# Fitting a nanobody to bacterial acylphosphatase

A surface that mixes acidic and basic side chains with aromatic rings and exposed backbone is an awkward thing to bind. Its charges and hydrogen-bonding groups are already comfortable in water, so a binder must offer a replacement partner for those it covers, while also matching the shape of the nonpolar parts. That is the problem here, at a site formed by a helix, a loop and neighboring strands of a bacterial acylphosphatase.

The target sequence: MAEVAFEVLVTGRVQGVWFRQSTCDQARVEGVLGWVRNLPDGNVAAWLQGEDAAVERLHDWLHSGPPQARVDEVRAQARRPDPDLESFEIRD

The starting design, a nanobody of 116 residues: QLQLVESGGGLVQAGGSMRLSCAASGTFLLYSMGWHRQAPGKQRELVAKIREATTRYDDSVKGRFTISRDNTKNTVYLQMNSLKVEDTAVYYCAAVLNIEELRTYWGQGTQVTVSS

Structure prediction before any mutation:
């Protein structure tokens, strides 16, 4: 099973719109590990790790986000998988 | 840089068909291409995506829409059959250049209007 990891930045009106919780819910449905958190500049950061197709589906979903979000851009950088991740978490 | 140009939109009656095309500038094989749509007052949502030979569709269009890709022309197509009024939206071509940095490039959009 191919495992991939990405460090992700999501820009737009993405805080205060249930973005972190919605991302976490979607990640659990897809079986993706990692985390999501709000940044001080108003953006959202995430780590997506897992099976190639599952991570792709979550990455695609991030372009839409929850109904009240306006996502302007999703950028991801390939990273080495973190072997210590066991779940998907919301972080502060 | 990478430019995406959509064509083929317009007005069509419900039950009809329409084919969208999107040409990407350059000669390199893009990692993935796809279509999103945005209806009035709604978020932009994925419609269909193709990566290599694998396709993926939103549930609302499965069995009615078909995405295909001509790698020799860096062009992606969306064949839309059995169109419904709820398919009315601006359709955006989307492409990702490479896997190392997943950045989505967007076209300007083409209006599809399905009349009853």
């Amino acid at each position: 099973m191919a495992e991939v990891a990405f460090e992700v930045l999501v820009t737009g009106r993405v805080q205060g719109v249930w973005f972190r919780q919605s991302t976490c819910d979607q990640a659990r449905v897809e079986g993706v590990l990692g985390w999501v958190r709000n940044l001080p500049d108003g953006n959202v950061a995430a780590w997506l790790q897992g099976e190639d197709a599952a991570v792709e589906r979550l990455h695609d979903w991030l372009h839409s986000g929850p109904p009240q979000a306006r996502v302007d851009e999703v950028r991801a950088q390939a990273r080495r998988p973190d072997p210590d991740l066991e779940s998907f978490e919301i972080r502060d | 840089q990478l430019q995406l140009v959509e064509s083929g939109g317009g007005l069509v009656q419900a039950g009809g068909s329409m084919r969208l095309s999107c040409a990407a500038s350059g000669t390199f094989l893009l990692y993935s291409m796809g279509w999103h749509r945005q209806a009035p007052g709604k978020q932009r949502e994925l419609v269909a995506k193709i990566r290599e030979a694998t396709t993926r569709y939103d549930d609302s269009v499965k069995g009615r829409f078909t995405i295909s890709r001509d790698n020799t022309k860096n062009t992606v197509y969306l064949q839309m059959n059995s169109l419904k009024v709820e398919d009315t939206a601006v359709y955006y071509c989307a492409a990702v250049l490479n896997i190392e940095e997943l950045r989505t490039y967007w076209g300007q959009g083409t209006q599809v209007t399905v009349s009853s």

Every structure and binding effect described here is predicted by computer, and none has been measured in a laboratory. Residues are numbered sequentially along each chain, without an antibody numbering scheme. Each round alters the working design, the best variant so far, and is judged against it.

In the starting model, the nanobody's CDR2 loop faces the target's helix, its CDR3 loop runs along a strand, and its framework meets the end of the helix and the loop beyond.

1. The first substitution is Val96Ile, in CDR3, where the valine has no consistent contact with the target. Computed binding goes up, and Ile96 joins the working design. The isoleucine just grazes the target's His59, while the binder's Arg51 stops packing against the target's Glu56 but keeps its salt bridges. The extra carbon may fill a little space near the helix, though so light a contact is thin evidence.

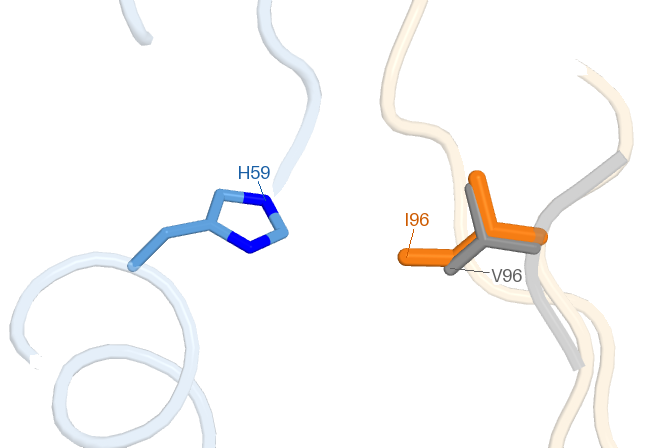
Val96Ile beside the target's His59, with the old side chain in gray, the new one in orange and target residues in blue. Here and below, any dashes link polar atoms that lie close in one sampled model; the text counts only contacts that most of the models share.

2. Glu100Pro replaces a CDR3 residue whose backbone hydrogen-bonds to that of the target's Ala78. The substitution is predicted to be severely damaging, and the variant has no reliable placement on the target. Proline restricts the shapes a backbone can take, which may be a poor match for the loop in this particular sequence.

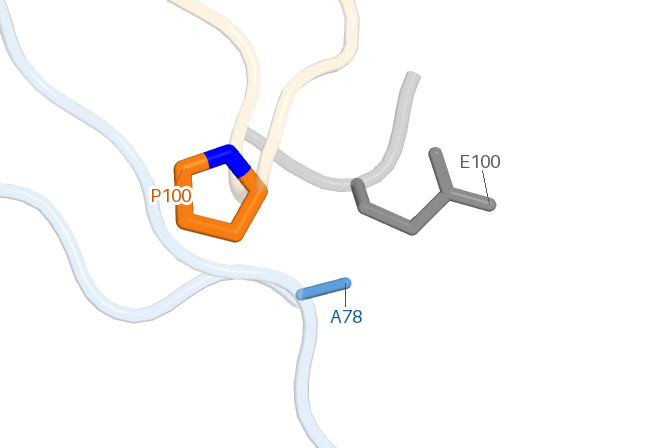
Glu100Pro, laid onto the working design's pose, near the target's Ala78.

3. In CDR2, Arg51Lys exchanges one positive side chain for another where the arginine forms salt bridges with Asp52 and Glu56 on the target's helix. Computed binding falls sharply, and no convincing complex emerges. Charge alone seems insufficient: arginine's longer reach and broad guanidinium group probably span these carboxylates in a way that lysine's amine cannot.

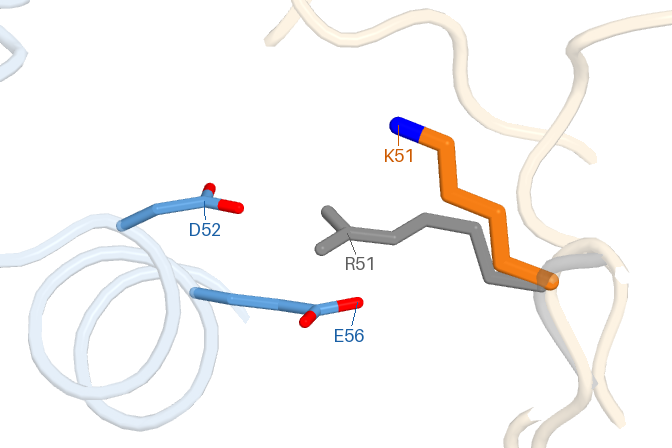
Arg51Lys, overlaid on the working design's pose, with the target's Asp52 and Glu56.

4. Glu100Asn and Leu102His arrive together in CDR3. Glu100 pairs with the backbone of the target's Ala78, while Leu102 pairs with that of Ala76 and rests against the target's Phe6, His59 and Ala76. The variant underperforms badly in silico, leaving its position on the target uncertain. A polar histidine in leucine's largely nonpolar seat is a plausible cause, but the two effects cannot be separated.

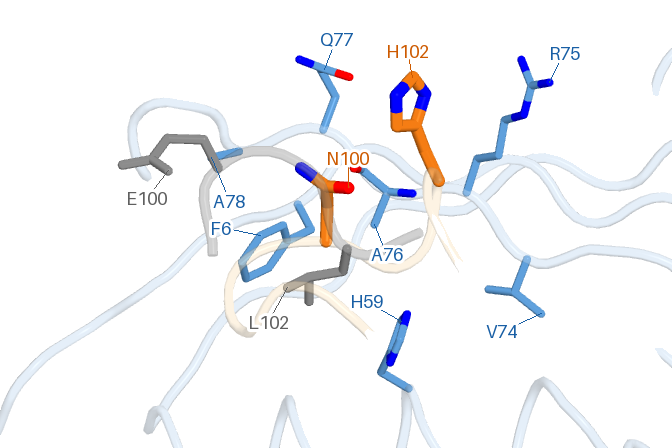
Glu100Asn and Leu102His, laid onto the working design's pose, with the target's Phe6, His59 and Val74 through Ala78.

5. Glu101Asn shortens and neutralizes a CDR3 side chain. This glutamate forms a salt bridge with the target's Arg75 in the starting model, but in the working design it only brushes the target's Ala76 and Gln77. The change is computed to be strongly unfavorable, with no dependable binding arrangement. Those faint contacts do not explain the loss, although a negative charge near Arg75 may still matter.

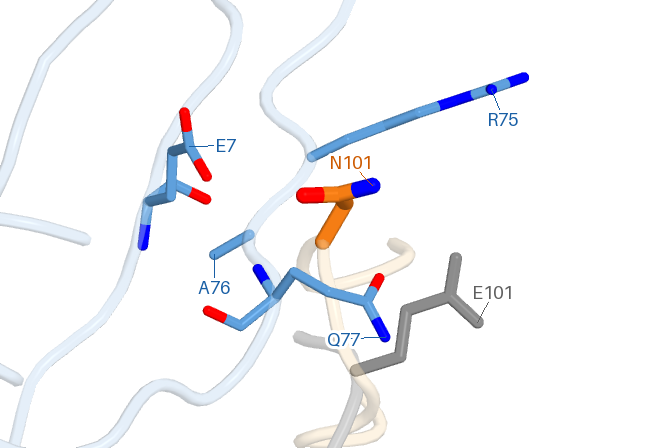
Glu101Asn, overlaid on the working design's pose, with the target's Glu7, Arg75, Ala76 and Gln77.

6. Glu101Phe puts a large aromatic ring in place of the same glutamate, at the fringe of the target's Ala76 and Gln77. Computed binding drops steeply, and the modelled complex is too uncertain to read contacts from. Since neither a small amide nor a bulky ring serves, the missing carboxylate is a reasonable suspect.

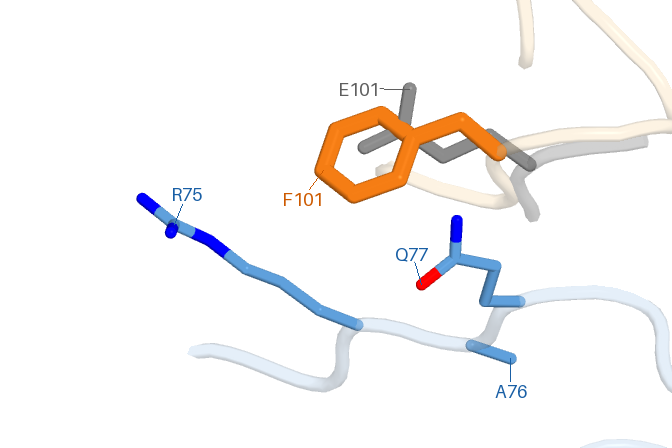
Glu101Phe near the target's Arg75, Ala76 and Gln77.

7. Arg51Gly removes the CDR2 side chain that bridges the target's Asp52 and Glu56. This is predicted to be highly damaging, and the nanobody finds no well-defined position. Glycine offers the acids no partner and may also loosen the loop. Taken with the lysine result, this suggests a specific need for arginine.

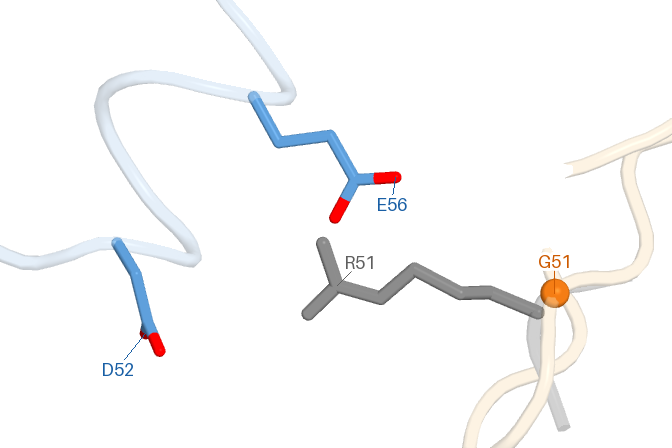
Arg51Gly with the target's Asp52 and Glu56.

8. With Leu102Gly, CDR3 gives up the side chain that lies against the target's Phe6, His59 and Ala76. The variant underperforms by a wide margin in silico and cannot be placed with confidence. Glycine could in principle keep the backbone hydrogen bond to Ala76, so the leucine side chain probably matters, both for covering nonpolar surface and for steadying the loop.

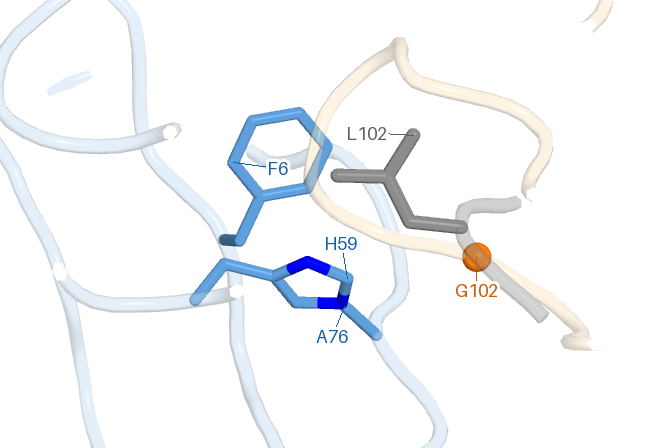
Leu102Gly, laid onto the working design's pose, with the target's Phe6, His59 and Ala76.

9. Ile99Thr brings a smaller, more polar residue to a CDR3 position that lightly touches the target's Phe6 and Ala78. Computed binding rises substantially, and Thr99 is carried forward. The threonine itself makes no lasting target contact, but its neighbors shift. The binder's Glu101 gains packing against the target's Arg75, as does its Thr104 against the target's His63, while Leu102 loses its packing on the target's His59 and Ala76. The benefit looks indirect, perhaps a change in how the loop settles.

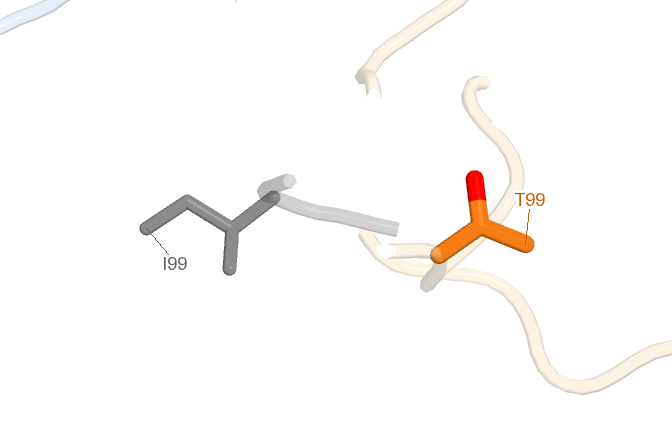
Ile99Thr, with the previous binder laid onto the new pose and no target residue close enough to draw.

10. Glu101Met swaps the glutamate, now lying against the target's Arg75, for a flexible, uncharged chain of similar length. The substitution is computed to be unfavorable. Methionine only skims the target's Arg75, Ala76 and Gln77. As with asparagine and phenylalanine, giving up a negative charge near that arginine may be the cost.

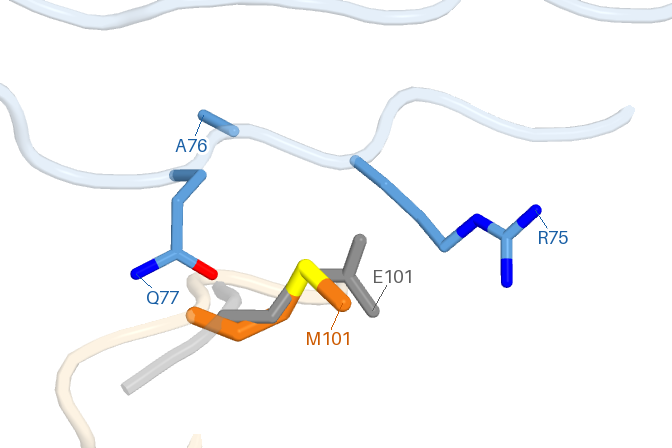
Glu101Met alongside the target's Arg75, Ala76 and Gln77.

11. Glu100Tyr places an aromatic side chain where the working design's glutamate makes only glancing contact with the target's Ala76, Gln77 and Ala78. Computed binding goes down markedly. Tyrosine touches the same residues just as lightly, so its bulk buys no new packing. The contacts do not account for a loss this large.

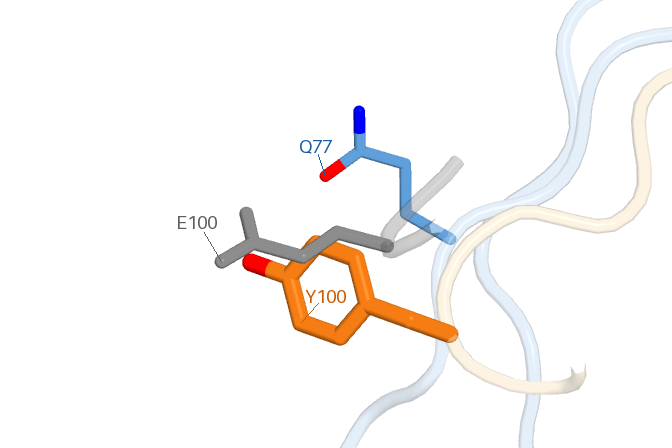
Glu100Tyr next to the target's Gln77.

12. This round combines Ile96Met and Leu102Val in CDR3. Ile96 grazes the target's His59, and Leu102 presses on the target's Phe6 while pairing with the backbone of Ala76. The combination is predicted to be very damaging and yields no trustworthy complex. Valine may be too short to reach Phe6, but the methionine could also be responsible.

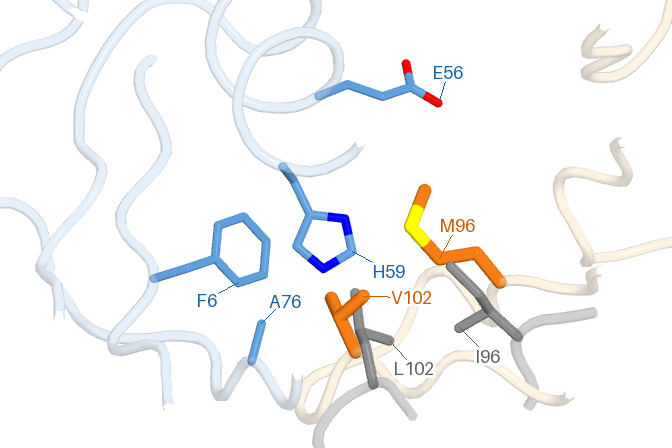
Ile96Met and Leu102Val with the target's Phe6, Glu56, His59 and Ala76.

13. Phe28Tyr in CDR1 is paired with Glu100Pro in CDR3. Phe28 has no regular contact with the target, and Glu100 brushes the target's Ala76, Gln77 and Ala78. The variant outperforms the working design in silico, so both substitutions are kept. Tyr28 likewise makes no steady contact, while Pro100 forms a backbone hydrogen bond with Ala78, presumably through its carbonyl, since proline has no amide hydrogen. Unlike in round 2, the proline now has Thr99 beside it and may stiffen a loop that already sits suitably. Tyr28 is also new, however, so neither substitution can take the credit alone.

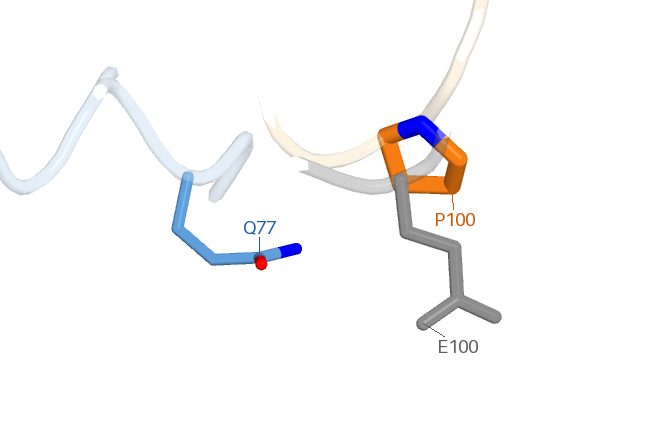
Glu100Pro near the target's Gln77.

14. Pro100Val replaces the proline that hydrogen-bonds to the target's Ala78 with a small branched residue. Computed binding goes down. The hydrogen bond is lost, and valine makes only faint contact with the target's Ala76, Gln77 and Ala78. Because Tyr28 is present in both designs, proline does appear useful in this setting, possibly by holding the backbone in position.

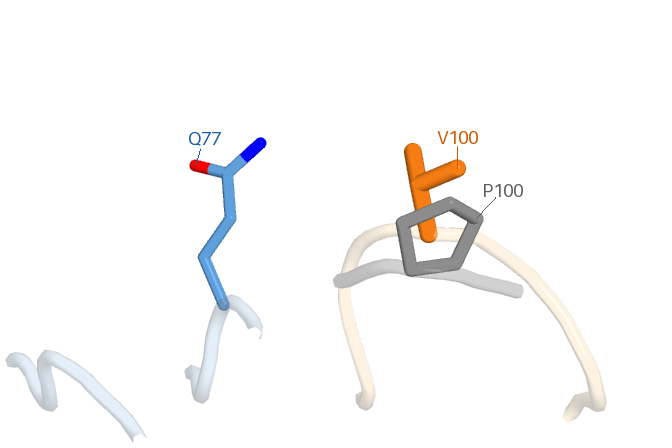
Pro100Val beside the target's Gln77.

15. Arg56Ile alters a CDR2 residue that lies against the target's Arg57 and forms a salt bridge with its Asp60. The change is computed to be very unfavorable. Isoleucine makes neither contact and leans on the target's Glu56 instead. A nonpolar contact is probably poor compensation for an ion pair on such a charged helix.

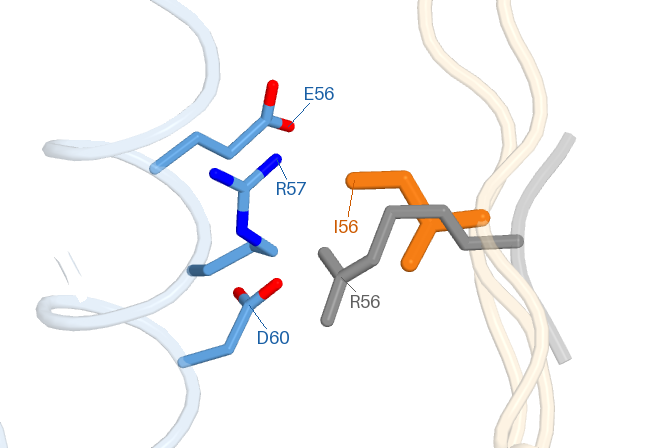
Arg56Ile with the target's Glu56, Arg57 and Asp60.

16. Leu102Tyr and Thr104Ser enlarge one CDR3 side chain and trim another. Leu102 meets the target's Phe6 and the backbone of Ala76, while Thr104 both hydrogen-bonds to and packs against the target's His63. In silico the pair underperforms heavily, and no clear binding geometry results. Tyrosine may crowd the space by Phe6, and serine lacks a methyl group that may help against His63. Either or both could be at fault.

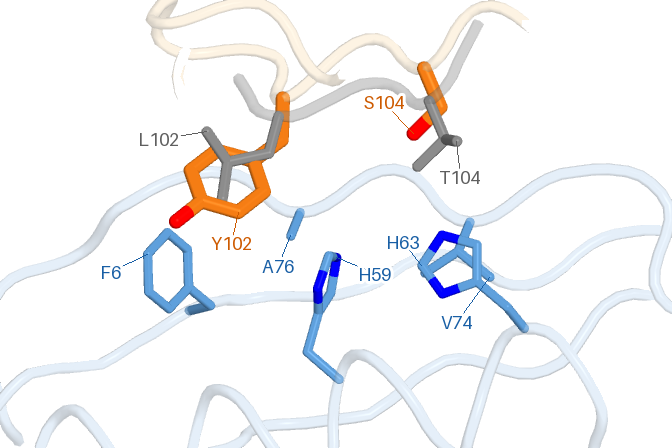
Leu102Tyr and Thr104Ser, overlaid on the working design's pose, with the target's Phe6, His59, His63, Val74 and Ala76.

17. Arg103Glu reverses a charge in CDR3. The arginine forms a salt bridge with the target's Glu73 and packs against the target's Arg75, despite their like charges. Computed binding plunges, and the variant has no credible placement. A glutamate might attract Arg75, but turning the bridge to Glu73 into a repulsion probably outweighs that.

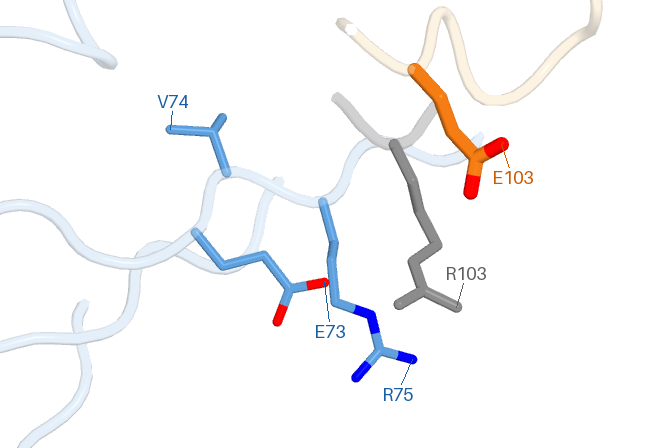
Arg103Glu with the target's Glu73, Val74 and Arg75.

The best design overall is the one from round 13, which carries Phe28Tyr, Val96Ile, Ile99Thr and Glu100Pro. It far outperforms the starting design in silico, and its interface is predicted with confidence.

Its sequence: QLQLVESGGGLVQAGGSMRLSCAASGTYLLYSMGWHRQAPGKQRELVAKIREATTRYDDSVKGRFTISRDNTKNTVYLQMNSLKVEDTAVYYCAAILNTPELRTYWGQGTQVTVSS

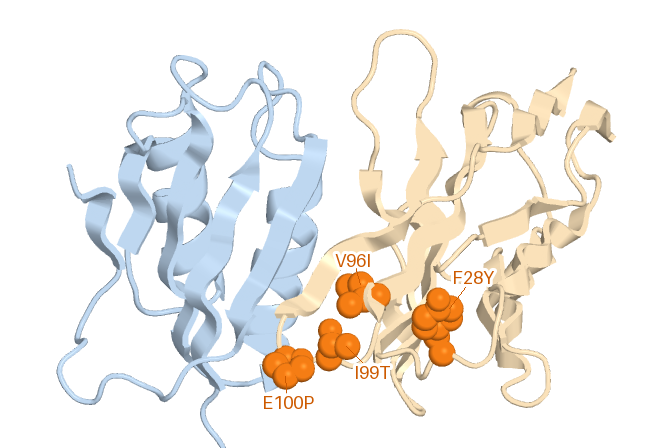
The whole final complex, with the target in pale blue, the binder in pale orange and the side chains that differ from the start as orange spheres.

Along the target's helix, the predictions favor positive side chains facing Asp52, Glu56 and Asp60. The binder supplies Lys49, Arg51 and Arg56, and at position 51 even lysine is a poor stand-in for arginine. The framework adds contacts that no round tests: the binder's Leu46 rests on the target's Asp60, and its Gln43 and Arg44 make hydrogen bonds where the helix runs into the loop.

Along the target's strand, the predictions favor a CDR3 that pairs backbone to backbone with Ala76 and Ala78 and sets Leu102 against the target's Phe6. Around that leucine, the binder presents an acidic Glu101 to the target's Arg75, a basic Arg103 to its Glu73, and the hydroxyl-bearing Thr104 to its His63. Loop shape seems to count too: isoleucine is preferred at 96 and threonine at 99 despite little direct contact, and proline at 100 is favored in the design that also has Thr99 and Tyr28.

The changes to avoid, by these predictions, are removing or reversing the binder's matched charges, stripping the side chain from Leu102, and putting aromatic bulk at 100 or 101. The room for computed gains lies at lightly engaged positions beside the main contacts, where a substitution's value can depend on the sequence around it.